# Substitutions in a minibinder against alkylmercury lyase

The target was alkylmercury lyase.

Target sequence: MADTQTLDKAYHVLLSHVVETGQAHYSDLATGLGCSMEEARQLLHDLVEAAPFGIRLNPETDFIATFTPFSLIPTPCRITVDGQQKWFGV

Starting binder sequence: DNESPEERRNRILIANYKLYLEVVRKFIAKPDASKEEEADVMFDVLKDHISKKKLDKAKKRVKEIIEDKSLTLVGKKAAILQAVADQIFAN

Predicted structure:
């Protein structure tokens, strides 16, 4: 399992992407941390284990479904912000 | 103002979402900050936008999270962000 500092950096990379674009993927970790796609994918799983209520993945693709409190997939809680549709799951 | 109850609820929800994004942007702008310092930044933003009752509830929950030895650092940060969201979006 990655160390605490690496996990913290990874969390902030993904959170930044969610905030700015509404999306995040483990490829963002590969880019942001300078690691391989396979290392990034493993690091994402380490994050899920470290913060199990905070991140939920699609088990077939490892796409991020939830980055709490944000939803990256459609939910019943839907709003329009500045002309863009946003999903929220609190 | 003559907005419908539905229009008012939507306006409030959008405002709360925008407030939450502002809070999170300030949180991520300080990558070297401790979890306590990051929480304090969020409370400074919130104090002018939510009731004192909601702010106090968020502070109490954040203190409990910081003191919870079963949580990892990232787990504490994720829980703190959820605790702030809970108060921003509470009715």
């Amino acid at each position: 399992m990655a160390d605490t500092q690496t996990l913290d950096k990874a969390y902030h990379v993904l959170l930044s992407h969610v905030v700015e674009t509404g999306q995040a993927h483990y490829s963002d970790l590969a880019t942001g941390l300078g690691c391989s796609m396979e290392e990034a994918r493993q690091l994402l799983h380490d994050l899920v284990e470290a913060a199990p209520f905070g991140i939920r993945l699609n088990p077939e693709t490892d796409f991020i479904a939830t980055f709490t409190p944000f939803s990256l997939i459609p939910t019943p809680c839907r709003i329009t912000v500045d002309g863009q549709q946003k999903w929220f799951g609190v | 103002d003559n907005e419908s109850p539905e229009e008012r609820r939507n306006r409030i929800l959008i405002a709360n979402y925008k407030l939450y994004l502002e809070v999170v942007r300030k949180f991520i702008a300080k990558p070297d900050a401790s979890k306590e310092e990051e929480a304090d930044v969020m409370f400074d933003v919130l104090k002018d936008h939510i009731s004192k009752k909601k702010l106090d509830k968020a502070k109490k929950r954040v203190k409990e999270i910081i003191e919870d030895k079963s949580l990892t650092l990232v787990g504490k940060k994720a829980a703190i962000l959820q605790a702030v969201a809970d108060q921003i979006f509470a009715n």

All structures and binding outcomes described here were computed, and none was measured in an experiment.

1. The first candidate carried Ile14Leu in binder helix 1 and was expected to leave affinity about unchanged. Isoleucine had only grazed target Thr80, and leucine brushed target Ile79, Thr80 and Val81 without settling against that strand. The starting design remained the running best.

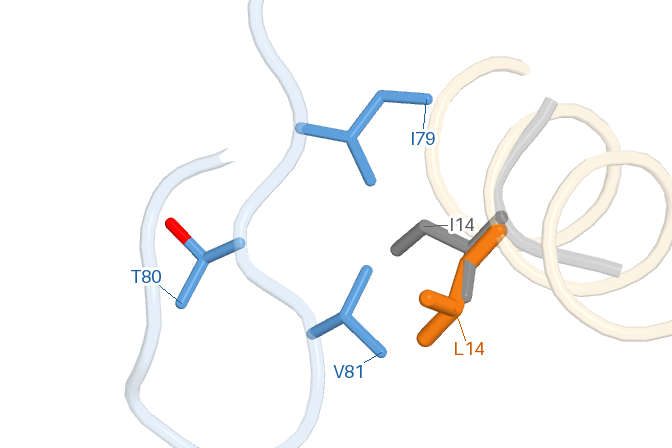
Ile14Leu is shown with the old side chain in gray, the new one in orange, and target Ile79, Thr80 and Val81 in blue. Each close-up shows one of several predicted models, with close polar atoms joined by dashes; the description keeps to bonds found in a majority of the models.

2. Lys18Gln in helix 1 and Phe89Gln in helix 4 together made little difference to predicted affinity and were not kept. Gln18 gave up the lysine's salt bridge to target Asp82 and its contact with target Val81, while Gln89 only skimmed target Phe88. New packing, including binder Ile14 on target Ile79 and binder Tyr20 on target Phe88, may have compensated.

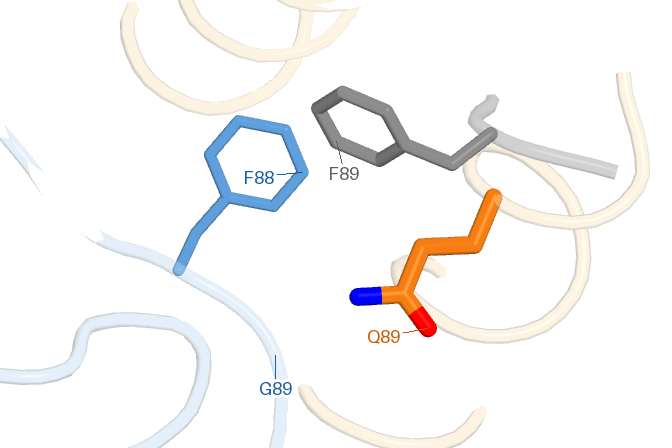
Phe89Gln is shown beside target Phe88 and Gly89.

3. Combining Leu21Tyr in helix 1 with Val74Leu and Lys77Tyr in helix 4 was expected to reduce affinity sharply. In the running best, Leu21 lay on target Phe70, Val74 sat against target Leu7, Tyr11 and Leu47, and Lys77 made a salt bridge to target Asp8 and a hydrogen bond to target His12. Added bulk and lost charge were plausible causes, but the candidate could not be placed reliably on the target, leaving no new contacts to inspect.

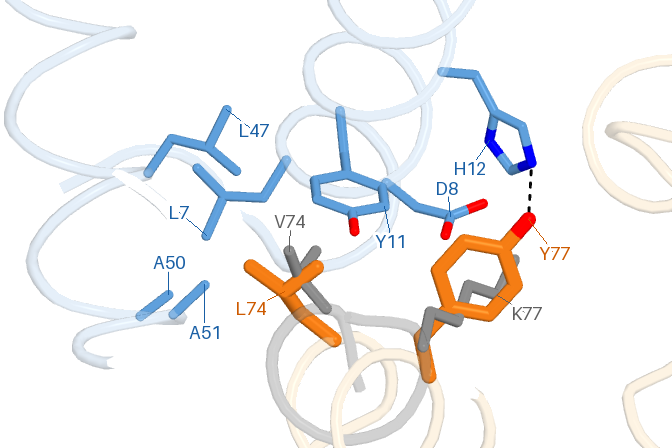
Val74Leu and Lys77Tyr are shown with target residues including Leu7, Asp8, Tyr11, His12 and Leu47.

4. On its own, Ile14Glu was expected to enhance affinity, and this candidate became the running best. Where isoleucine had hardly reached the target, glutamate rested on target Val81 and hydrogen-bonded to the backbone of target Asp82. Binder Tyr20 and Ala85 also gained contact with target Phe88. These gains apparently outweighed the cost of bringing a negative charge close to that aspartate.

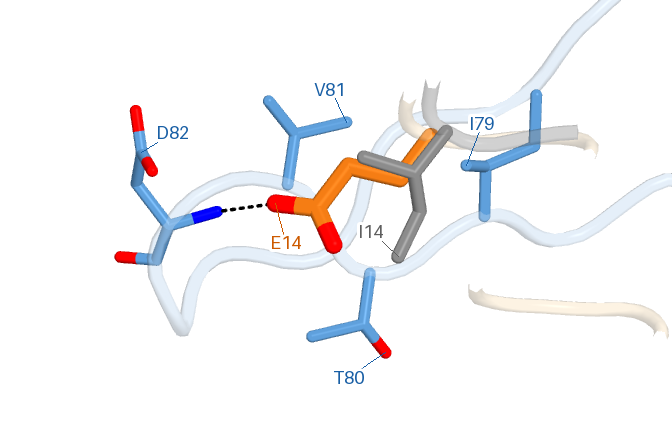
Ile14Glu is shown along target Ile79, Thr80, Val81 and Asp82.

5. With Leu21Val in helix 1 and Glu38Arg in helix 2, expected affinity stayed about level, and neither substitution was retained. The shorter Val21 still reached target Phe70 but no longer met target Val19. Binder residue 38 only grazed target His12 with either charge, which suggested that it was too peripheral to matter much.

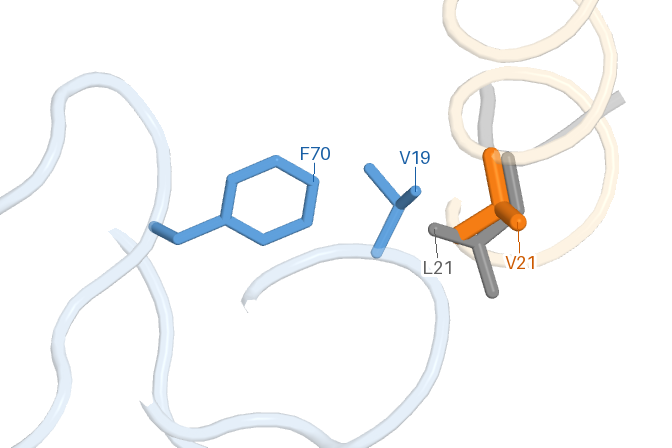
Leu21Val is shown with target Val19 and Phe70.

6. Leu73Ser in helix 4 was expected neither to enhance nor to reduce affinity appreciably, so the running best stood. Leucine's packing against target Thr4 and Asp8 gave way to a hydrogen bond from serine to that aspartate. Binder Lys77 lost its salt bridge but gained packing against target Asp8 and Tyr11, and the exchange seemed roughly even.

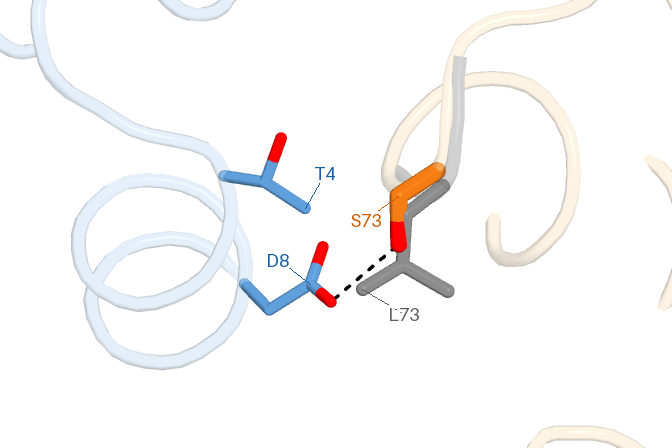
Leu73Ser is shown next to target Thr4 and Asp8.

7. The next candidate paired Lys18Met in helix 1 with Gly75Ile in helix 4 and was expected to reduce affinity greatly. Met18 could not keep the salt bridge to target Asp82. Ile75 pressed against target Ala50 and Ala51, which glycine had scarcely touched, and the hydrogen bonds from binder Thr72 and Glu14 to the target backbone disappeared. Since losing Lys18 had been tolerated in candidate 2, crowding by Ile75 was a reasonable suspect, though it was not tested alone.

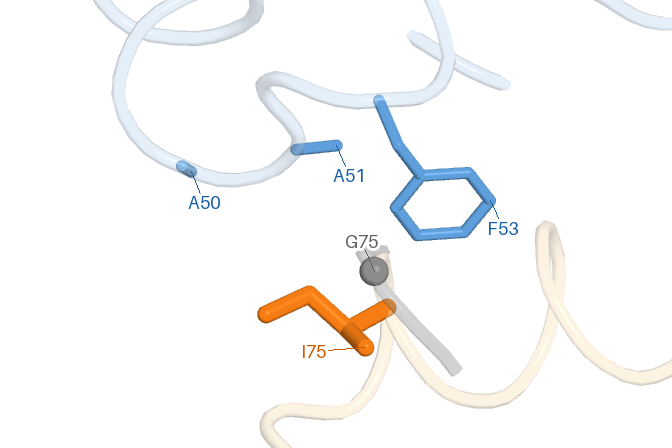
Gly75Ile is shown facing target Ala50, Ala51 and Phe53.

8. Val74Trp and Lys77Arg, both in helix 4, were expected to reduce affinity by a wide margin. Arginine preserved the salt bridge to target Asp8 but not the hydrogen bond to target His12. Tryptophan spread over more of the target than valine had, yet binder Leu73 came away from target Thr4 and Asp8, and binder Ala78 from target Tyr11. The larger side chains may have kept their neighbours on the helix from seating properly.

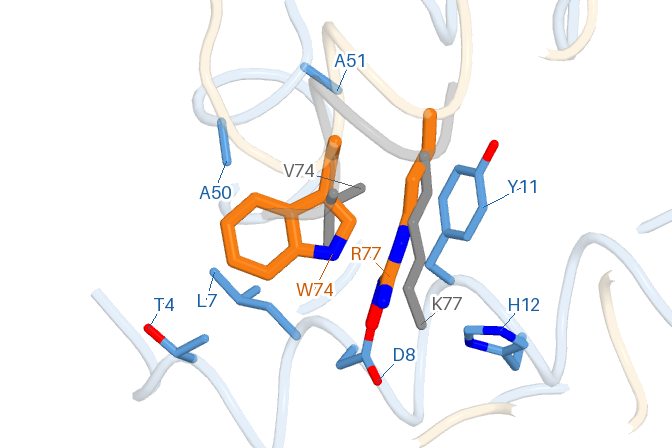
Val74Trp and Lys77Arg are shown with target residues including Thr4, Leu7, Asp8, Tyr11 and His12.

9. Arg25Tyr in helix 1 came with Thr72Trp in the loop before helix 4, and the pair was expected to reduce affinity severely. Tyr25 stayed on target Val19 but lacked the charge to pair with target Glu20. Trp72 lay against target Met1 and Ala50 without threonine's hydrogen bond to the Ala50 backbone. Each aromatic ring thus displaced a polar interaction, and either loss could have contributed.

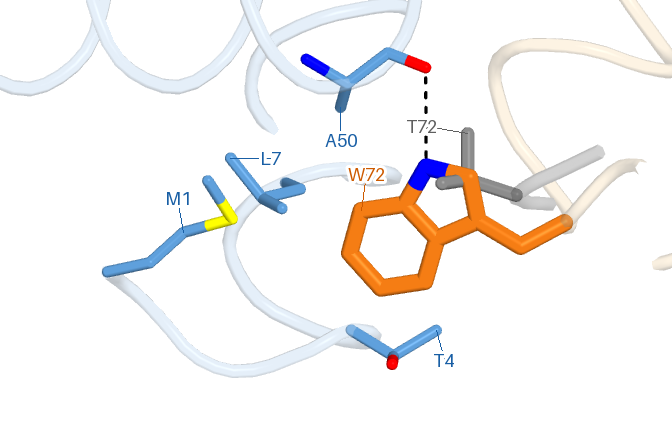
Thr72Trp is shown with target Met1, Thr4, Leu7 and Ala50.

10. Phe27Val in helix 1 left predicted affinity essentially where it was and was not carried forward. The ring had rested on target His12 and Leu15, whereas valine made no lasting contact. Binder Pro31 came against target His12 instead, perhaps making up some of the loss.

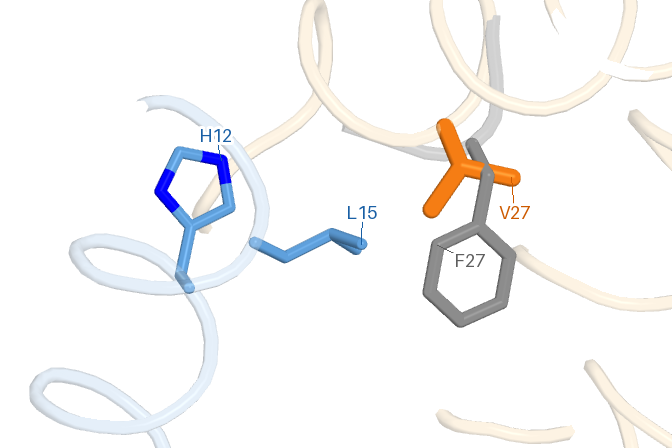
Phe27Val is shown near target His12 and Leu15.

11. Together, Asp1Ser at the binder's N terminus and Lys35Leu in helix 2 were expected to enhance affinity, and both joined Glu14 in the running best. Neither position held a stable contact with the target before or after. Elsewhere, binder Lys77 took over from Ala78 against target Tyr11, and binder Phe27 left target Leu15. These contacts did not explain the gain.

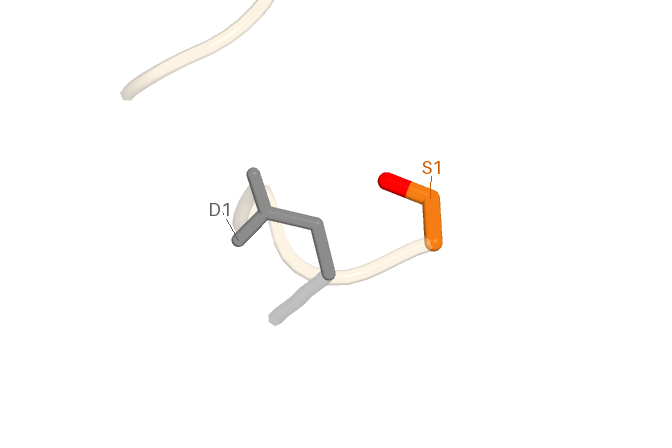
Asp1Ser is shown with no target residue close enough to be drawn.

12. Ala85Ile in helix 4 was expected to reduce affinity. Alanine had fitted against target Pro69 and Phe88, but isoleucine kept only the proline. Binder Tyr20, Leu81 and Gln82 also lost their respective contacts with target Phe88, Leu15 and Thr68, as though the branched side chain had propped the surfaces apart.

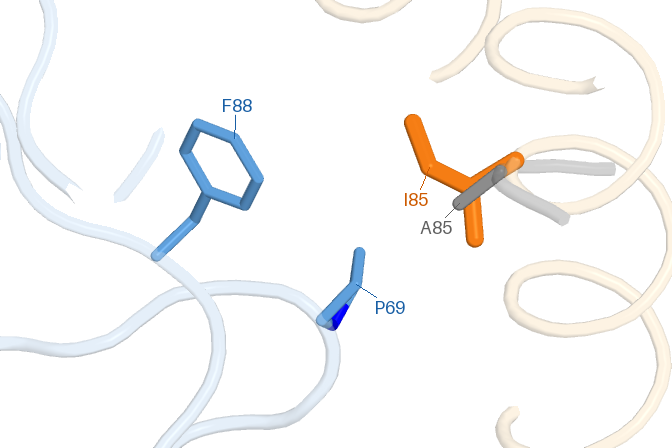
Ala85Ile is shown with target Pro69 and Phe88.

13. A candidate bearing Glu14Met and Ile28Trp in helix 1 and Lys77His in helix 4 was expected to reduce affinity steeply. No dependable model of the complex emerged, so only the old contacts offered clues. Methionine removed the polar group that bonded to the backbone of target Asp82, and histidine, being mostly neutral, was a poor replacement for lysine opposite target Asp8. Tryptophan may also have been too large for isoleucine's place against target His12, Leu15 and Ser16.

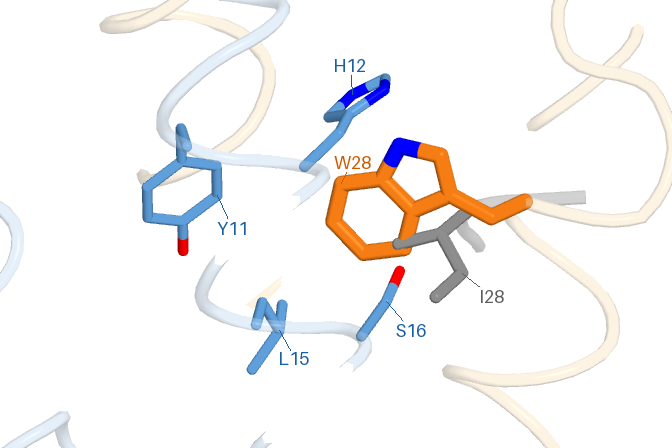
Ile28Trp is shown with target Tyr11, His12, Leu15 and Ser16.

14. For Ile28Tyr with Ala85Leu, the expected effect was a large reduction in affinity. Tyr28 held on to target His12 but lost target Leu15 and Ser16. Leu85, like isoleucine before it, lost target Phe88, and binder Tyr20 and Gln82 again parted from target Phe88 and Thr68. The repeated pattern suggested limited room at binder position 85, although the two substitutions' shares could not be separated.

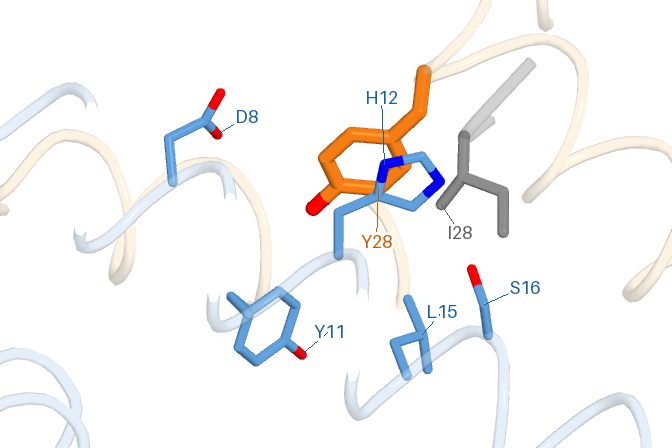
Ile28Tyr is shown alongside target Asp8, Tyr11, His12, Leu15 and Ser16.

15. Glu14Arg and Tyr17Ile in helix 1, made with Gly75Ile in helix 4, were expected to reduce affinity heavily. Arg14 found no stable partner, Ile17 fell short of the tyrosine's contacts with target Val81 and Lys86, and binder Lys18 lost its salt bridge to target Asp82. Ile75 again met target Ala50 and Ala51 while binder Thr72 lost its hydrogen bond, consistent with the crowding suspected in candidate 7.

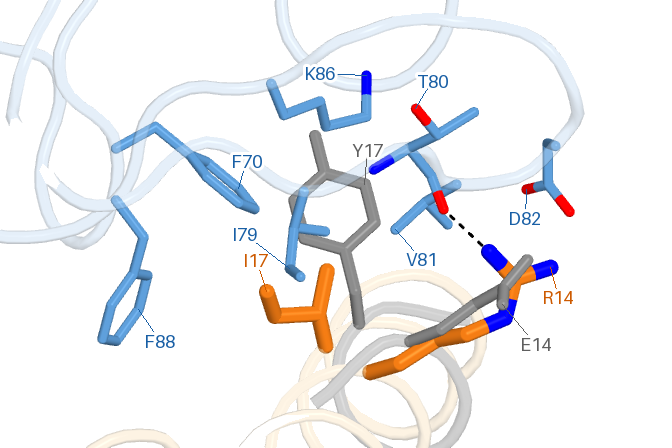
Tyr17Ile and Glu14Arg are shown with target residues including Phe70, Ile79, Val81, Asp82, Lys86 and Phe88.

16. Introducing Glu14Asn in helix 1 along with Ala79Ile and Ala85Val in helix 4 was expected to reduce affinity. Asn14 stayed on target Val81 and hydrogen-bonded to the backbone of target Thr80 in place of Asp82. Val85 kept alanine's contacts, but binder Ile79 and Ala78 both lost target Phe53, and binder Leu81 lost target Leu15. Extra bulk on this face of helix 4 may have hindered a close approach.

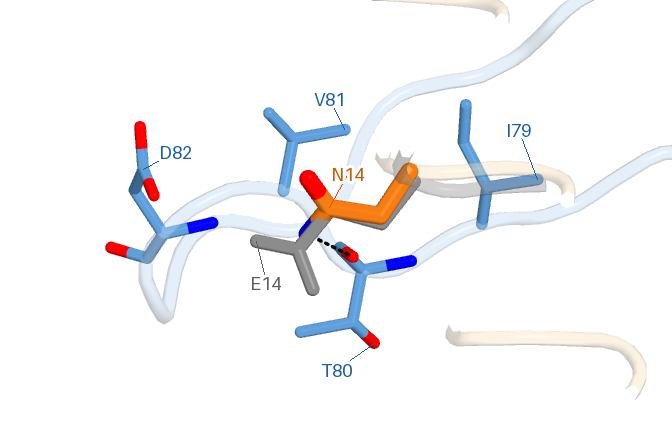
Glu14Asn is shown beside target Ile79, Thr80, Val81 and Asp82.

17. Tyr20Leu in helix 1, with Glu38Gln and Phe43Tyr in helix 2, was expected to enhance affinity, and all three entered the running best. Leu20 stayed on target Pro69 and Phe70, although both it and binder Tyr17 lost target Phe88. Binder Val24, Leu81 and Pro31 gained contact with target Phe70, Pro69 and His12, respectively. Neither Gln38 nor Tyr43 steadily touched the target. The smaller leucine may have let its neighbours settle onto the target loop, but its effect was not isolated.

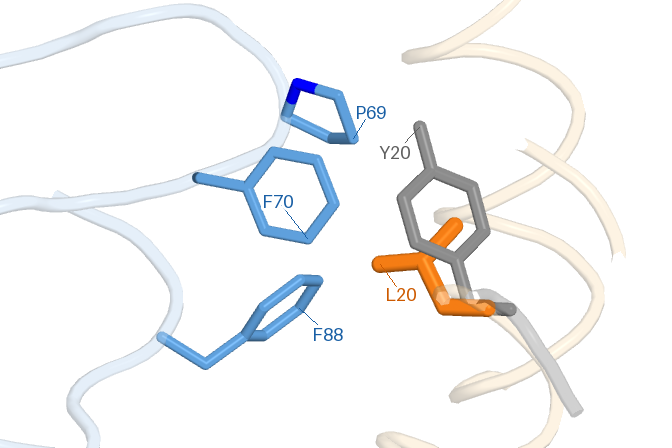
Tyr20Leu is shown with target Pro69, Phe70 and Phe88.

Candidate 17 was the best overall. It carried Asp1Ser, Ile14Glu, Tyr20Leu, Lys35Leu, Glu38Gln and Phe43Tyr, which together were expected to enhance affinity greatly over the start.

Final binder sequence: SNESPEERRNRILEANYKLLLEVVRKFIAKPDASLEEQADVMYDVLKDHISKKKLDKAKKRVKEIIEDKSLTLVGKKAAILQAVADQIFAN

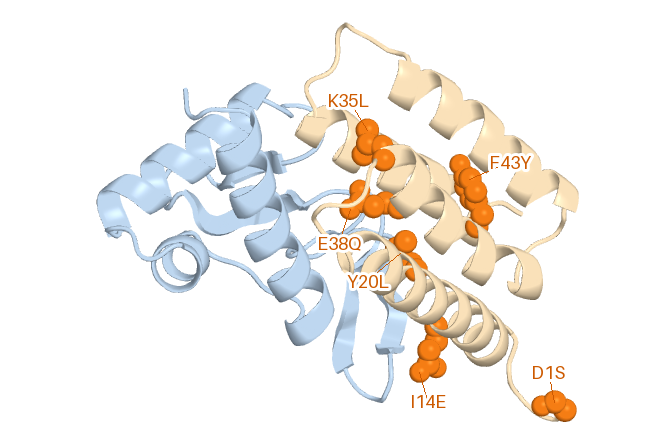
The final complex is shown with the target in pale blue, the binder in pale orange, and the side chains that differ from the start as orange spheres.

The predictions favored a binder that laid two closely fitting helices on this target. On helix 1, Leu13 and the aromatic Tyr17 covered the target strand around Ile79 and Val81. The medium-sized aliphatic residues Leu20, Leu21, Val24 and Ile28 spanned the surface from target Pro69 and Phe70 to target Leu15 and Val19. Helix 4 did best with compact side chains: Val74 against target Leu7, Tyr11 and Leu47, Ala78 and Ala79 against target Phe53, Ala85 against target Pro69 and Phe88, and glycine at position 75.

Around that packing, the favored design used Asn10, Glu14 and Thr72 to hydrogen-bond to the target backbone, with Glu14 the only substitution predicted to help on its own. Binder Lys18, Arg25 and Lys77 paired with target Asp82, Glu20 and Asp8, although Lys18 appeared replaceable, as did binder Phe27, Leu73 and Phe89. The predictions argued mainly against added bulk, directly for isoleucine at binder position 85 and through combined substitutions at positions 28, 74, 75 and 79. They also disfavored candidates that exchanged binder Arg25, Thr72 or Lys77 for aromatic residues.